The target is a DUF3263 domain-containing protein from an unclassified Rhodococcus, and the sequence used here may be a single domain of it. Its site lies mainly on helices, where leucine and aromatic side chains sit among charged ones, with loops contributing further contacts. The binder is a nanobody of 117 residues.

Target sequence: MRTTPHSRETFDLVNFAAKWHPYGGASAEEIMVTFGLTPELYELRLGHALDFYRSEQLHLSQELHRNMRSFCWKRVERRERGCTRTATP

Starting nanobody: EVQLVESGGGLVQPGGSLRLSCVGSGRTFEDYVTGWYRQAPGQEPEFLARIYISGRLSYADSVKGRFTISRDLAKSTVYLQMDYLKPEDTAVYYCNALDVWTGEDAWGQGTQVTVSS

Folding the sequences together gives this model.
Amino acid sequence: MRTTPHSRETFDLVNFAAKWHPYGGASAEEIMVTFGLTPELYELRLGHALDFYRSEQLHLSQELHRNMRSFCWKRVERRERGCTRTATP
Amino acid sequence: EVQLVESGGGLVQPGGSLRLSCVGSGRTFEDYVTGWYRQAPGQEPEFLARIYISGRLSYADSVKGRFTISRDLAKSTVYLQMDYLKPEDTAVYYCNALDVWTGEDAWGQGTQVTVSS
Repeated sequence: MRTTPHSRETFDLVNFAAKWHPYGGASAEEIMVTFGLTPELYELRLGHALDFYRSEQLHLSQELHRNMRSFCWKRVERRERGCTRTATP
Repeated sequence: EVQLVESGGGLVQPGGSLRLSCVGSGRTFEDYVTGWYRQAPGQEPEFLARIYISGRLSYADSVKGRFTISRDLAKSTVYLQMDYLKPEDTAVYYCNALDVWTGEDAWGQGTQVTVSS
């Protein structure tokens, strides 16, 4: 498996997201400057990290972890419903 | 790069069922977000369902309750079970696999589903 949920980049994403969570989440510009990621890819990686790790491993309270997970996945799901991908054979 | 091949499309009467398969070659789906889209002639492609790496599922409201996405990682296959089919479900159905590390995705060639009496 190429993906490792224990990577340092994964924990950096979670720490960054926790910092911006009280302010409604980080902007696309802040995400790009910090990680070089689109919001779509950032939130996919963040959402998976929040699903794979326990609160203790992420150094988050259980409440914050739960709220961040819910917020992240709602944004991911809303984006997909509003964005149609073009099929390219 | 993963290559995707859809199958299982065909002609079915309203109220019928079909099961689509999407087989990936070259790589397993463990690092991929996989899903299904459809496109009718003259329309924009429409998201239907997705499985994320963690196993979390997402469905479009238009198919929730009628369509079920699943996967078999050992077989590198993603499925779409479609029940209670309606004429408005007629379209070419595509599977997609998104690599969460690179941001690159792959599309299958599509499989035609026609719902008609």

Residues are numbered sequentially along each chain, not by an antibody scheme. All structures and binding outcomes here are computed predictions, not measurements. Each round makes one or more replacements in the nanobody and is compared with the reference, the best design up to that point.

As a result of Leu98Phe, predicted affinity decreases. Leu98, in CDR3, only grazes target Glu40, Leu44 and Arg85, and the variant has no reliable pose. The ring may fit poorly here, but such light contacts do not establish a cause.

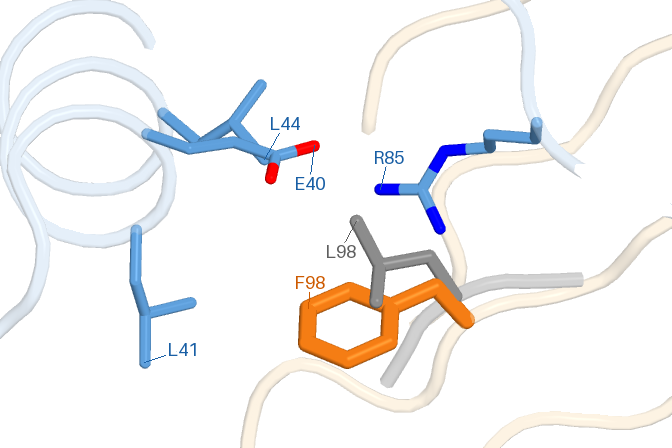
Leu98Phe is overlaid on the earlier pose near target Glu40, Leu41, Leu44 and Arg85, with the old side chain gray, the new one orange and target residues blue. Here and below, any dashes link polar atoms that lie close in one sampled model; some don't hold up in repeat predictions, and the text doesn't count them.

The sequence containing Ile53Val/Arg56Lys/Thr102Ile is predicted to bind more loosely. In the reference, CDR2 residue Ile53 packs against target His48 and Phe52, while Arg56 forms a salt bridge with target Asp51 and rests on Trp73. Thr102 has no steady contact. Shorter side chains at 53 and 56 could weaken this patch, but the variant's pose is uncertain and the effects cannot be separated.

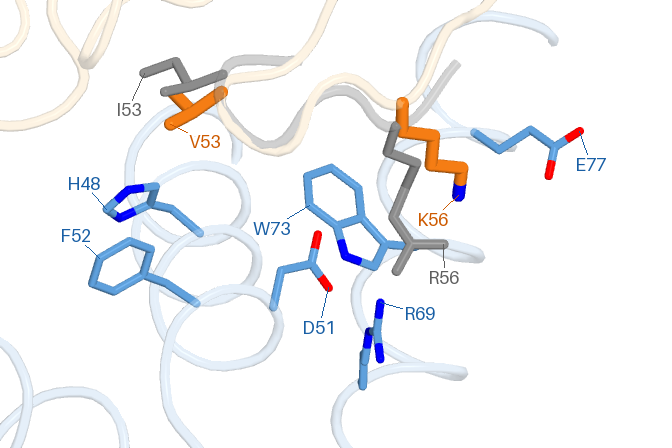
Ile53Val and Arg56Lys are shown with target His48, Asp51, Phe52 and Trp73.

For Tyr52Ile/Ser54Asp/Asp105Tyr, the call is that predicted binding is down. Tyr52 normally lies against target Leu44, His48, Trp73 and Val76 and hydrogen bonds to Glu80. Ser54 hydrogen bonds to target Asp51, which an aspartate might repel, and Asp105 pairs with target Arg85. No dependable pose shows which change matters.

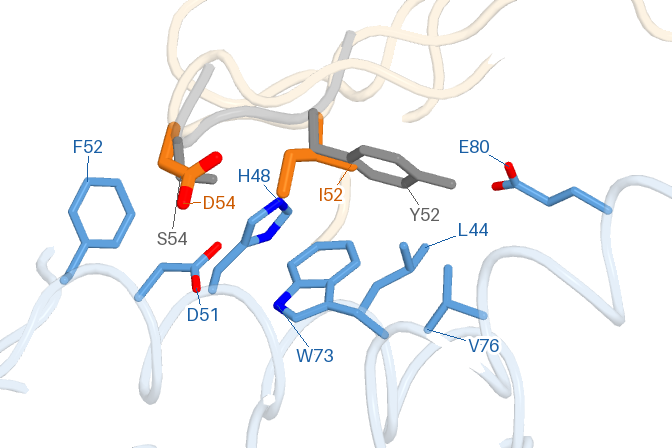
Tyr52Ile and Ser54Asp are overlaid on the earlier pose near target Leu44, Asp51, Trp73 and Glu80.

With Leu98Asn, computed affinity falls, and the nanobody cannot be placed with confidence. Asparagine is close to leucine in size, so its polarity may be what suits the vicinity of target Leu44 poorly.

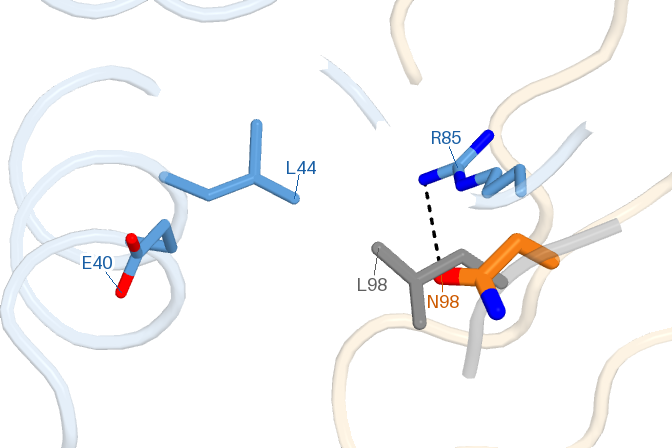
Leu98Asn is shown with target Glu40, Leu44 and Arg85.

The nanobody carrying Leu98Asp is expected to bind less tightly, again without a settled pose. A carboxylate could repel target Glu40, but charge cannot explain the phenylalanine and asparagine results. Together, the variants suggest a preference for leucine's aliphatic shape.

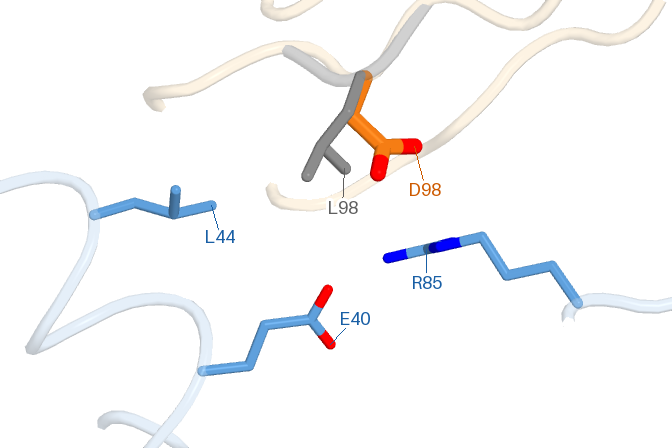
Leu98Asp is overlaid on the earlier pose near target Glu40, Leu44 and Arg85.

The call for Arg56Tyr is that modelled binding is down. Tyrosine removes a positive charge near target Arg69 and could in principle stack on Trp73, but it cannot form arginine's salt bridge to Asp51. That pairing probably outweighs the nearby repulsion, though the variant's pose is unresolved.

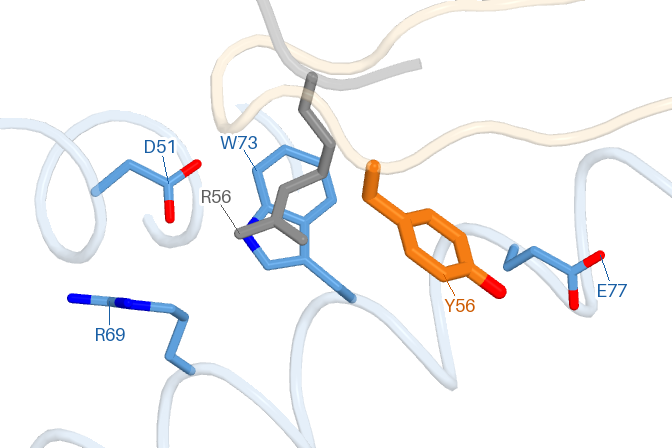
Arg56Tyr is shown with target Asp51, Arg69 and Trp73.

As a result of Ser58Trp, predicted affinity drops. Ser58, in CDR2, just brushes target Glu77 and Glu80. No credible pose emerges for the variant, perhaps because a large ring crowds this polar patch.

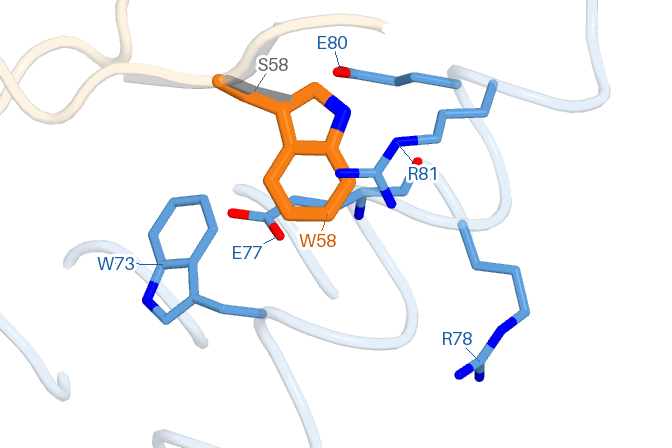
Ser58Trp is overlaid on the earlier pose near target Glu77, Glu80 and Arg81.

The sequence containing Ile53Leu is predicted to bind more tightly. Like isoleucine, leucine packs against target His48 and Phe52 and makes a backbone hydrogen bond to His48. Elsewhere, Glu30 leaves target Met1, and Asp99 and Trp101 lose their contacts with target Arg2. Branching farther from the backbone may improve the fit, but the contacts do not explain the gain. Leu53 is carried forward.

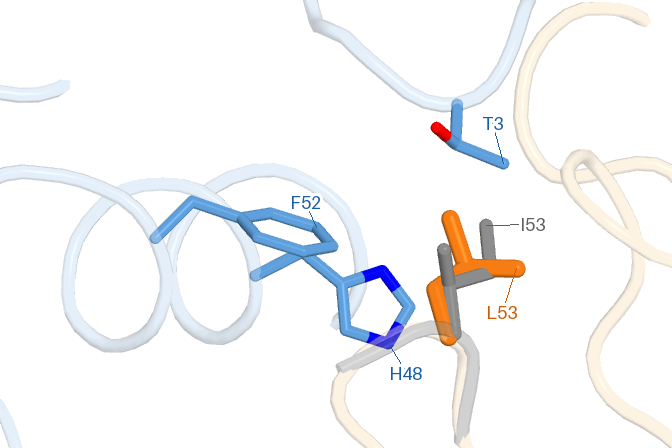
Ile53Leu is shown with target Thr3, His48 and Phe52.

For Val100Ile, predicted binding is up. This CDR3 residue keeps its packing and backbone hydrogen bond with target Arg45 and now also reaches Leu44. The extra carbon plausibly covers more nonpolar surface, even as Tyr52 slips off target His48 and Leu53 loses its hydrogen bond to His48 and its contact with Phe52. Ile100 joins the reference.

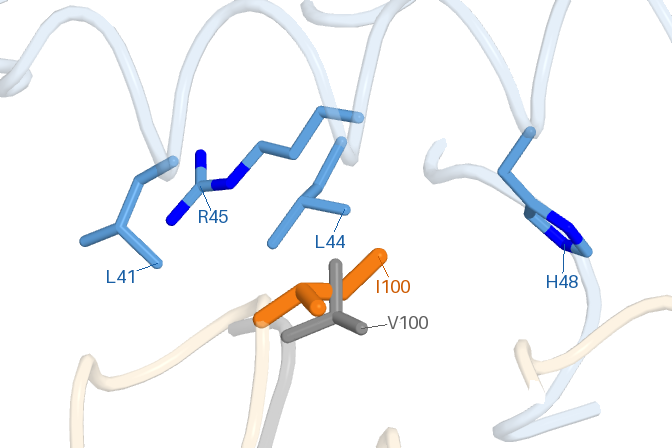
Val100Ile is shown with target Leu41, Leu44, Arg45 and His48.

With Ser58Phe, computed affinity decreases sharply. Ser58 now hydrogen bonds to target Glu80, which phenylalanine's side chain cannot do. As with tryptophan, the pose is uncertain and bulk is a likely problem.

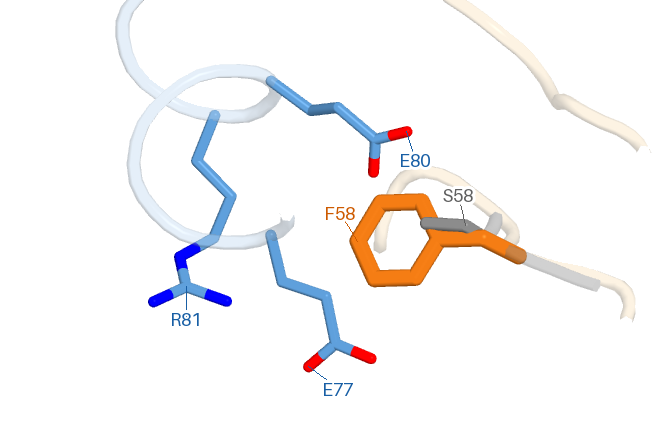
Ser58Phe is overlaid on the earlier pose near target Glu77, Glu80 and Arg81.

The nanobody carrying Leu53Val is expected to bind more loosely. Valine still packs against target His48, and contacts even appear from Val33 to target Leu44 and from Ile100 to target His48. These do not account for the decline, although valine, like isoleucine, branches next to the backbone and may fit less well for that reason.

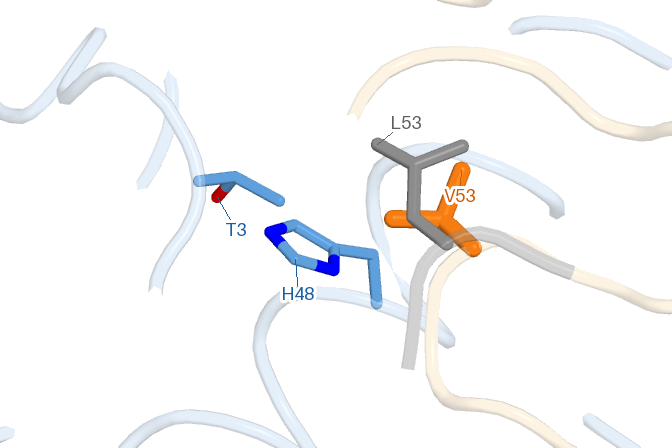
Leu53Val is shown with target Thr3 and His48.

The call for Glu30Asn/Arg56Lys/Gly103Met is that modelled binding is far down, with no trustworthy pose. Glu30 and Gly103 only skim target Arg2 and Leu41, respectively, whereas Arg56 holds target Asp51 and Trp73. Lysine keeps the charge but lacks arginine's flat guanidinium group, and methionine restricts a backbone that glycine leaves flexible. Either could contribute.

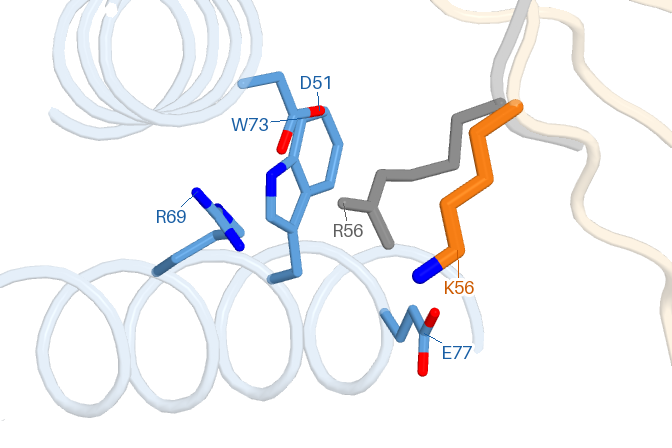
Arg56Lys is overlaid on the earlier pose near target Asp51, Arg69 and Trp73.

As a result of Arg50Gln/Asp99Phe/Trp101Tyr, predicted affinity decreases. In the reference, Arg50 forms a salt bridge with target Glu80, Asp99 grazes target Leu41, and Trp101 packs against target Pro5, His6, Arg45 and His48. The variant docks differently: Gln50 meets target His48 and Trp73, Tyr101 makes a backbone hydrogen bond to target Ser70, and Phe99 finds no steady partner. Losing the salt bridge and the indole together may release the original pose.

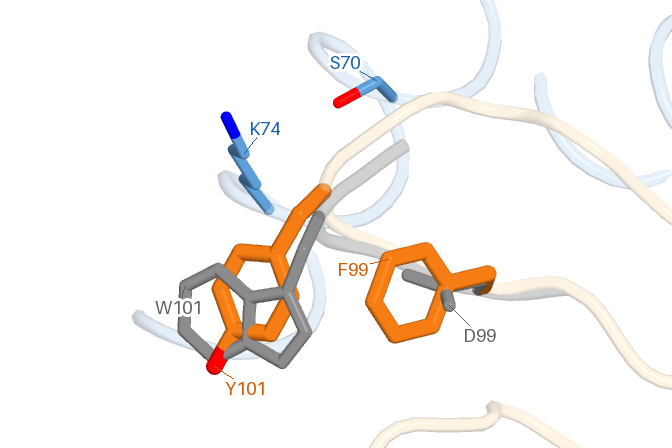
Asp99Phe and Trp101Tyr are shown with target Ser70 and Lys74, the old binder laid onto the new pose.

The sequence containing Glu30Asn alone is predicted to bind about as tightly as the reference, which is retained. This CDR1 position trades a glancing contact with target Arg2 for equally faint ones with Met1 and Thr3. The earlier steep loss with Asn30 therefore probably involved its companion replacements.

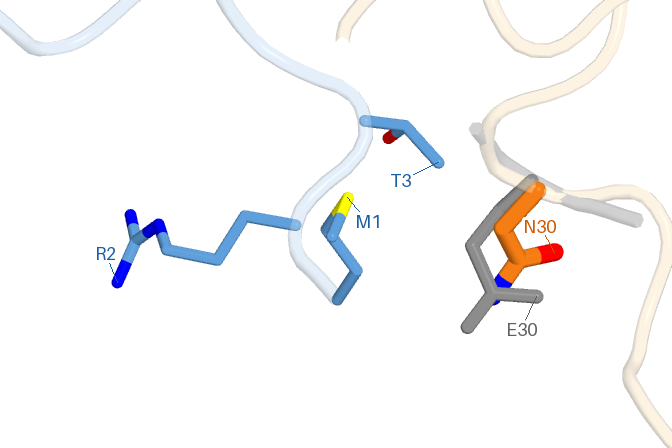
Glu30Asn is shown with target Met1, Arg2 and Thr3.

For Leu53Ile/Leu98Phe/Trp101Asn, predicted binding is sharply down, and no pose is convincing. The changes reverse an earlier gain beside target His48, put a ring where Leu98 now packs against target Leu41, and remove Trp101's broad contact surface. All could share in the loss.

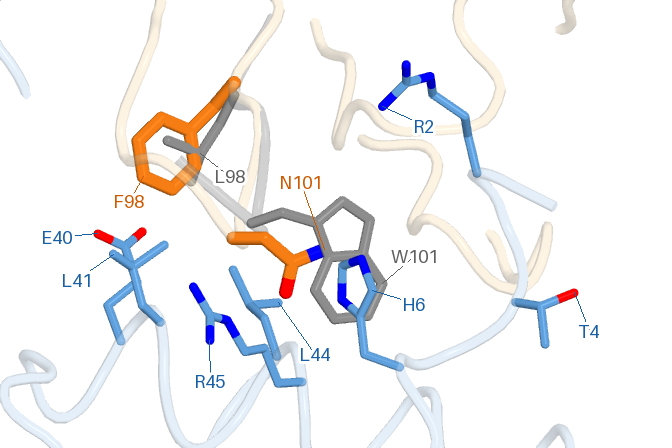
Leu98Phe and Trp101Asn are overlaid on the earlier pose near target His6, Leu41, Leu44 and Arg45.

With Trp101Ser, computed affinity falls steeply. Serine preserves the backbone hydrogen bond to target Arg45 but loses the packing against Pro5, His6, Arg45 and His48. This single replacement points to the large side chain as the position's main contribution.

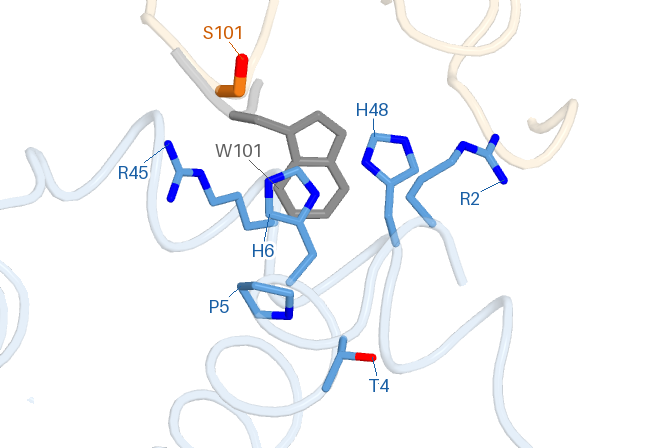
Trp101Ser is shown with target Pro5, His6, Arg45 and His48.

The nanobody carrying Tyr52Thr/Ile100Val/Asp105Glu is expected to bind much more loosely. Threonine is probably too small to span target Leu44, Trp73 and Val76 as Tyr52 does, and valine undoes the extension toward Leu44. Glutamate keeps the charge with which Asp105 engages target Arg85. Without a reliable pose, the loss cannot be apportioned.

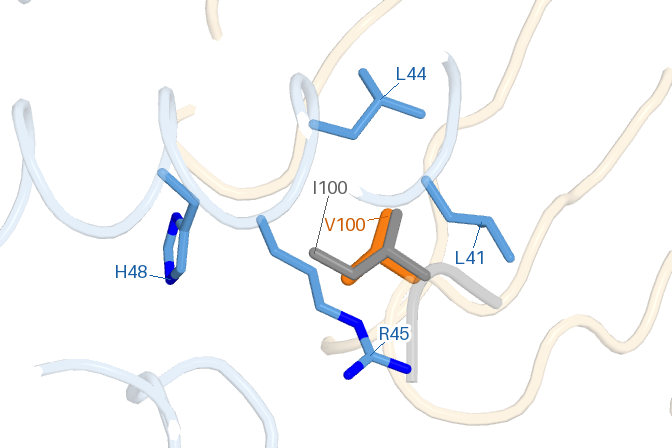
Ile100Val is overlaid on the earlier pose near target Leu41, Leu44, Arg45 and His48.

The call for Val33Thr/Thr34Val/Asp105Gln is that predicted binding is up. CDR1 positions 33 and 34 have no steady target contact before or after, and Gln105 gives up the salt bridge to target Arg85. Framework Tyr37 gains a hydrogen bond to target Glu80 as Tyr52 and Ser58 lose theirs, and Ile100 gains packing against target His48. The benefit may come from a subtle repositioning, with no single replacement identifiable as its source. All three are kept.

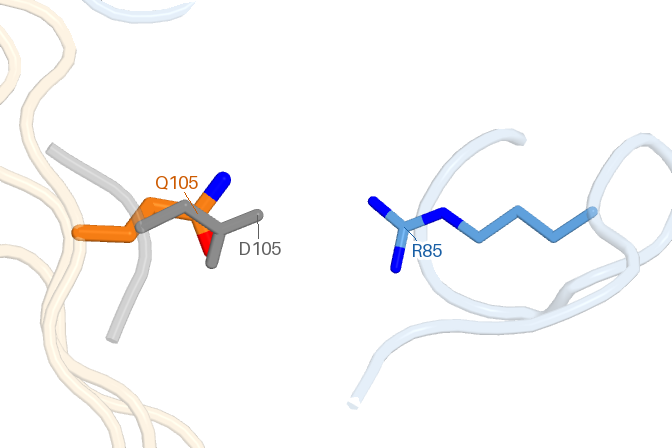
Asp105Gln is shown with target Arg85.

The best design overall is thus Val33Thr/Thr34Val/Ile53Leu/Val100Ile/Asp105Gln. Its interface is modelled with confidence, and its predicted binding is far better than that of the starting nanobody.

Final nanobody: EVQLVESGGGLVQPGGSLRLSCVGSGRTFEDYTVGWYRQAPGQEPEFLARIYLSGRLSYADSVKGRFTISRDLAKSTVYLQMDYLKPEDTAVYYCNALDIWTGEQAWGQGTQVTVSS

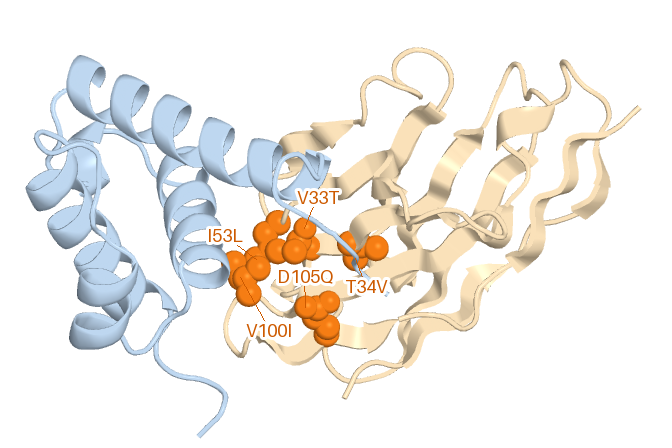
The whole final complex is shown with the target pale blue, the binder pale orange and side chains that differ from the start as orange spheres.

The predictions favor a binder that covers the target's helical surface with well-fitted aliphatic and aromatic side chains. Leu98 meets target Leu41, Leu53 meets target His48, and Ile100 spans target Leu44, Arg45 and His48. Trp101 supplies a broad ring against target His6, Arg45 and His48, and both it and Ile100 hydrogen bond to Arg45 through the backbone. Tyr52 covers target Leu44, Trp73 and Val76, though it was never replaced on its own.

Around this core, the predictions favor polar partners for the target's charges: Arg56 and Ser54 for Asp51, Arg50 for Glu80, Tyr37 for Glu80 and Arg85, and Asp99 for Arg2. Among these binder positions, only 56 was tested alone. Position 30 tolerates asparagine, and the salt bridge from 105 appears dispensable, at least alongside Thr33 and Val34. The modelled results argue against bulky rings at 58, tyrosine at 56, aromatic or polar substitutes for Leu98, and smaller side chains at 53, 100 and 101.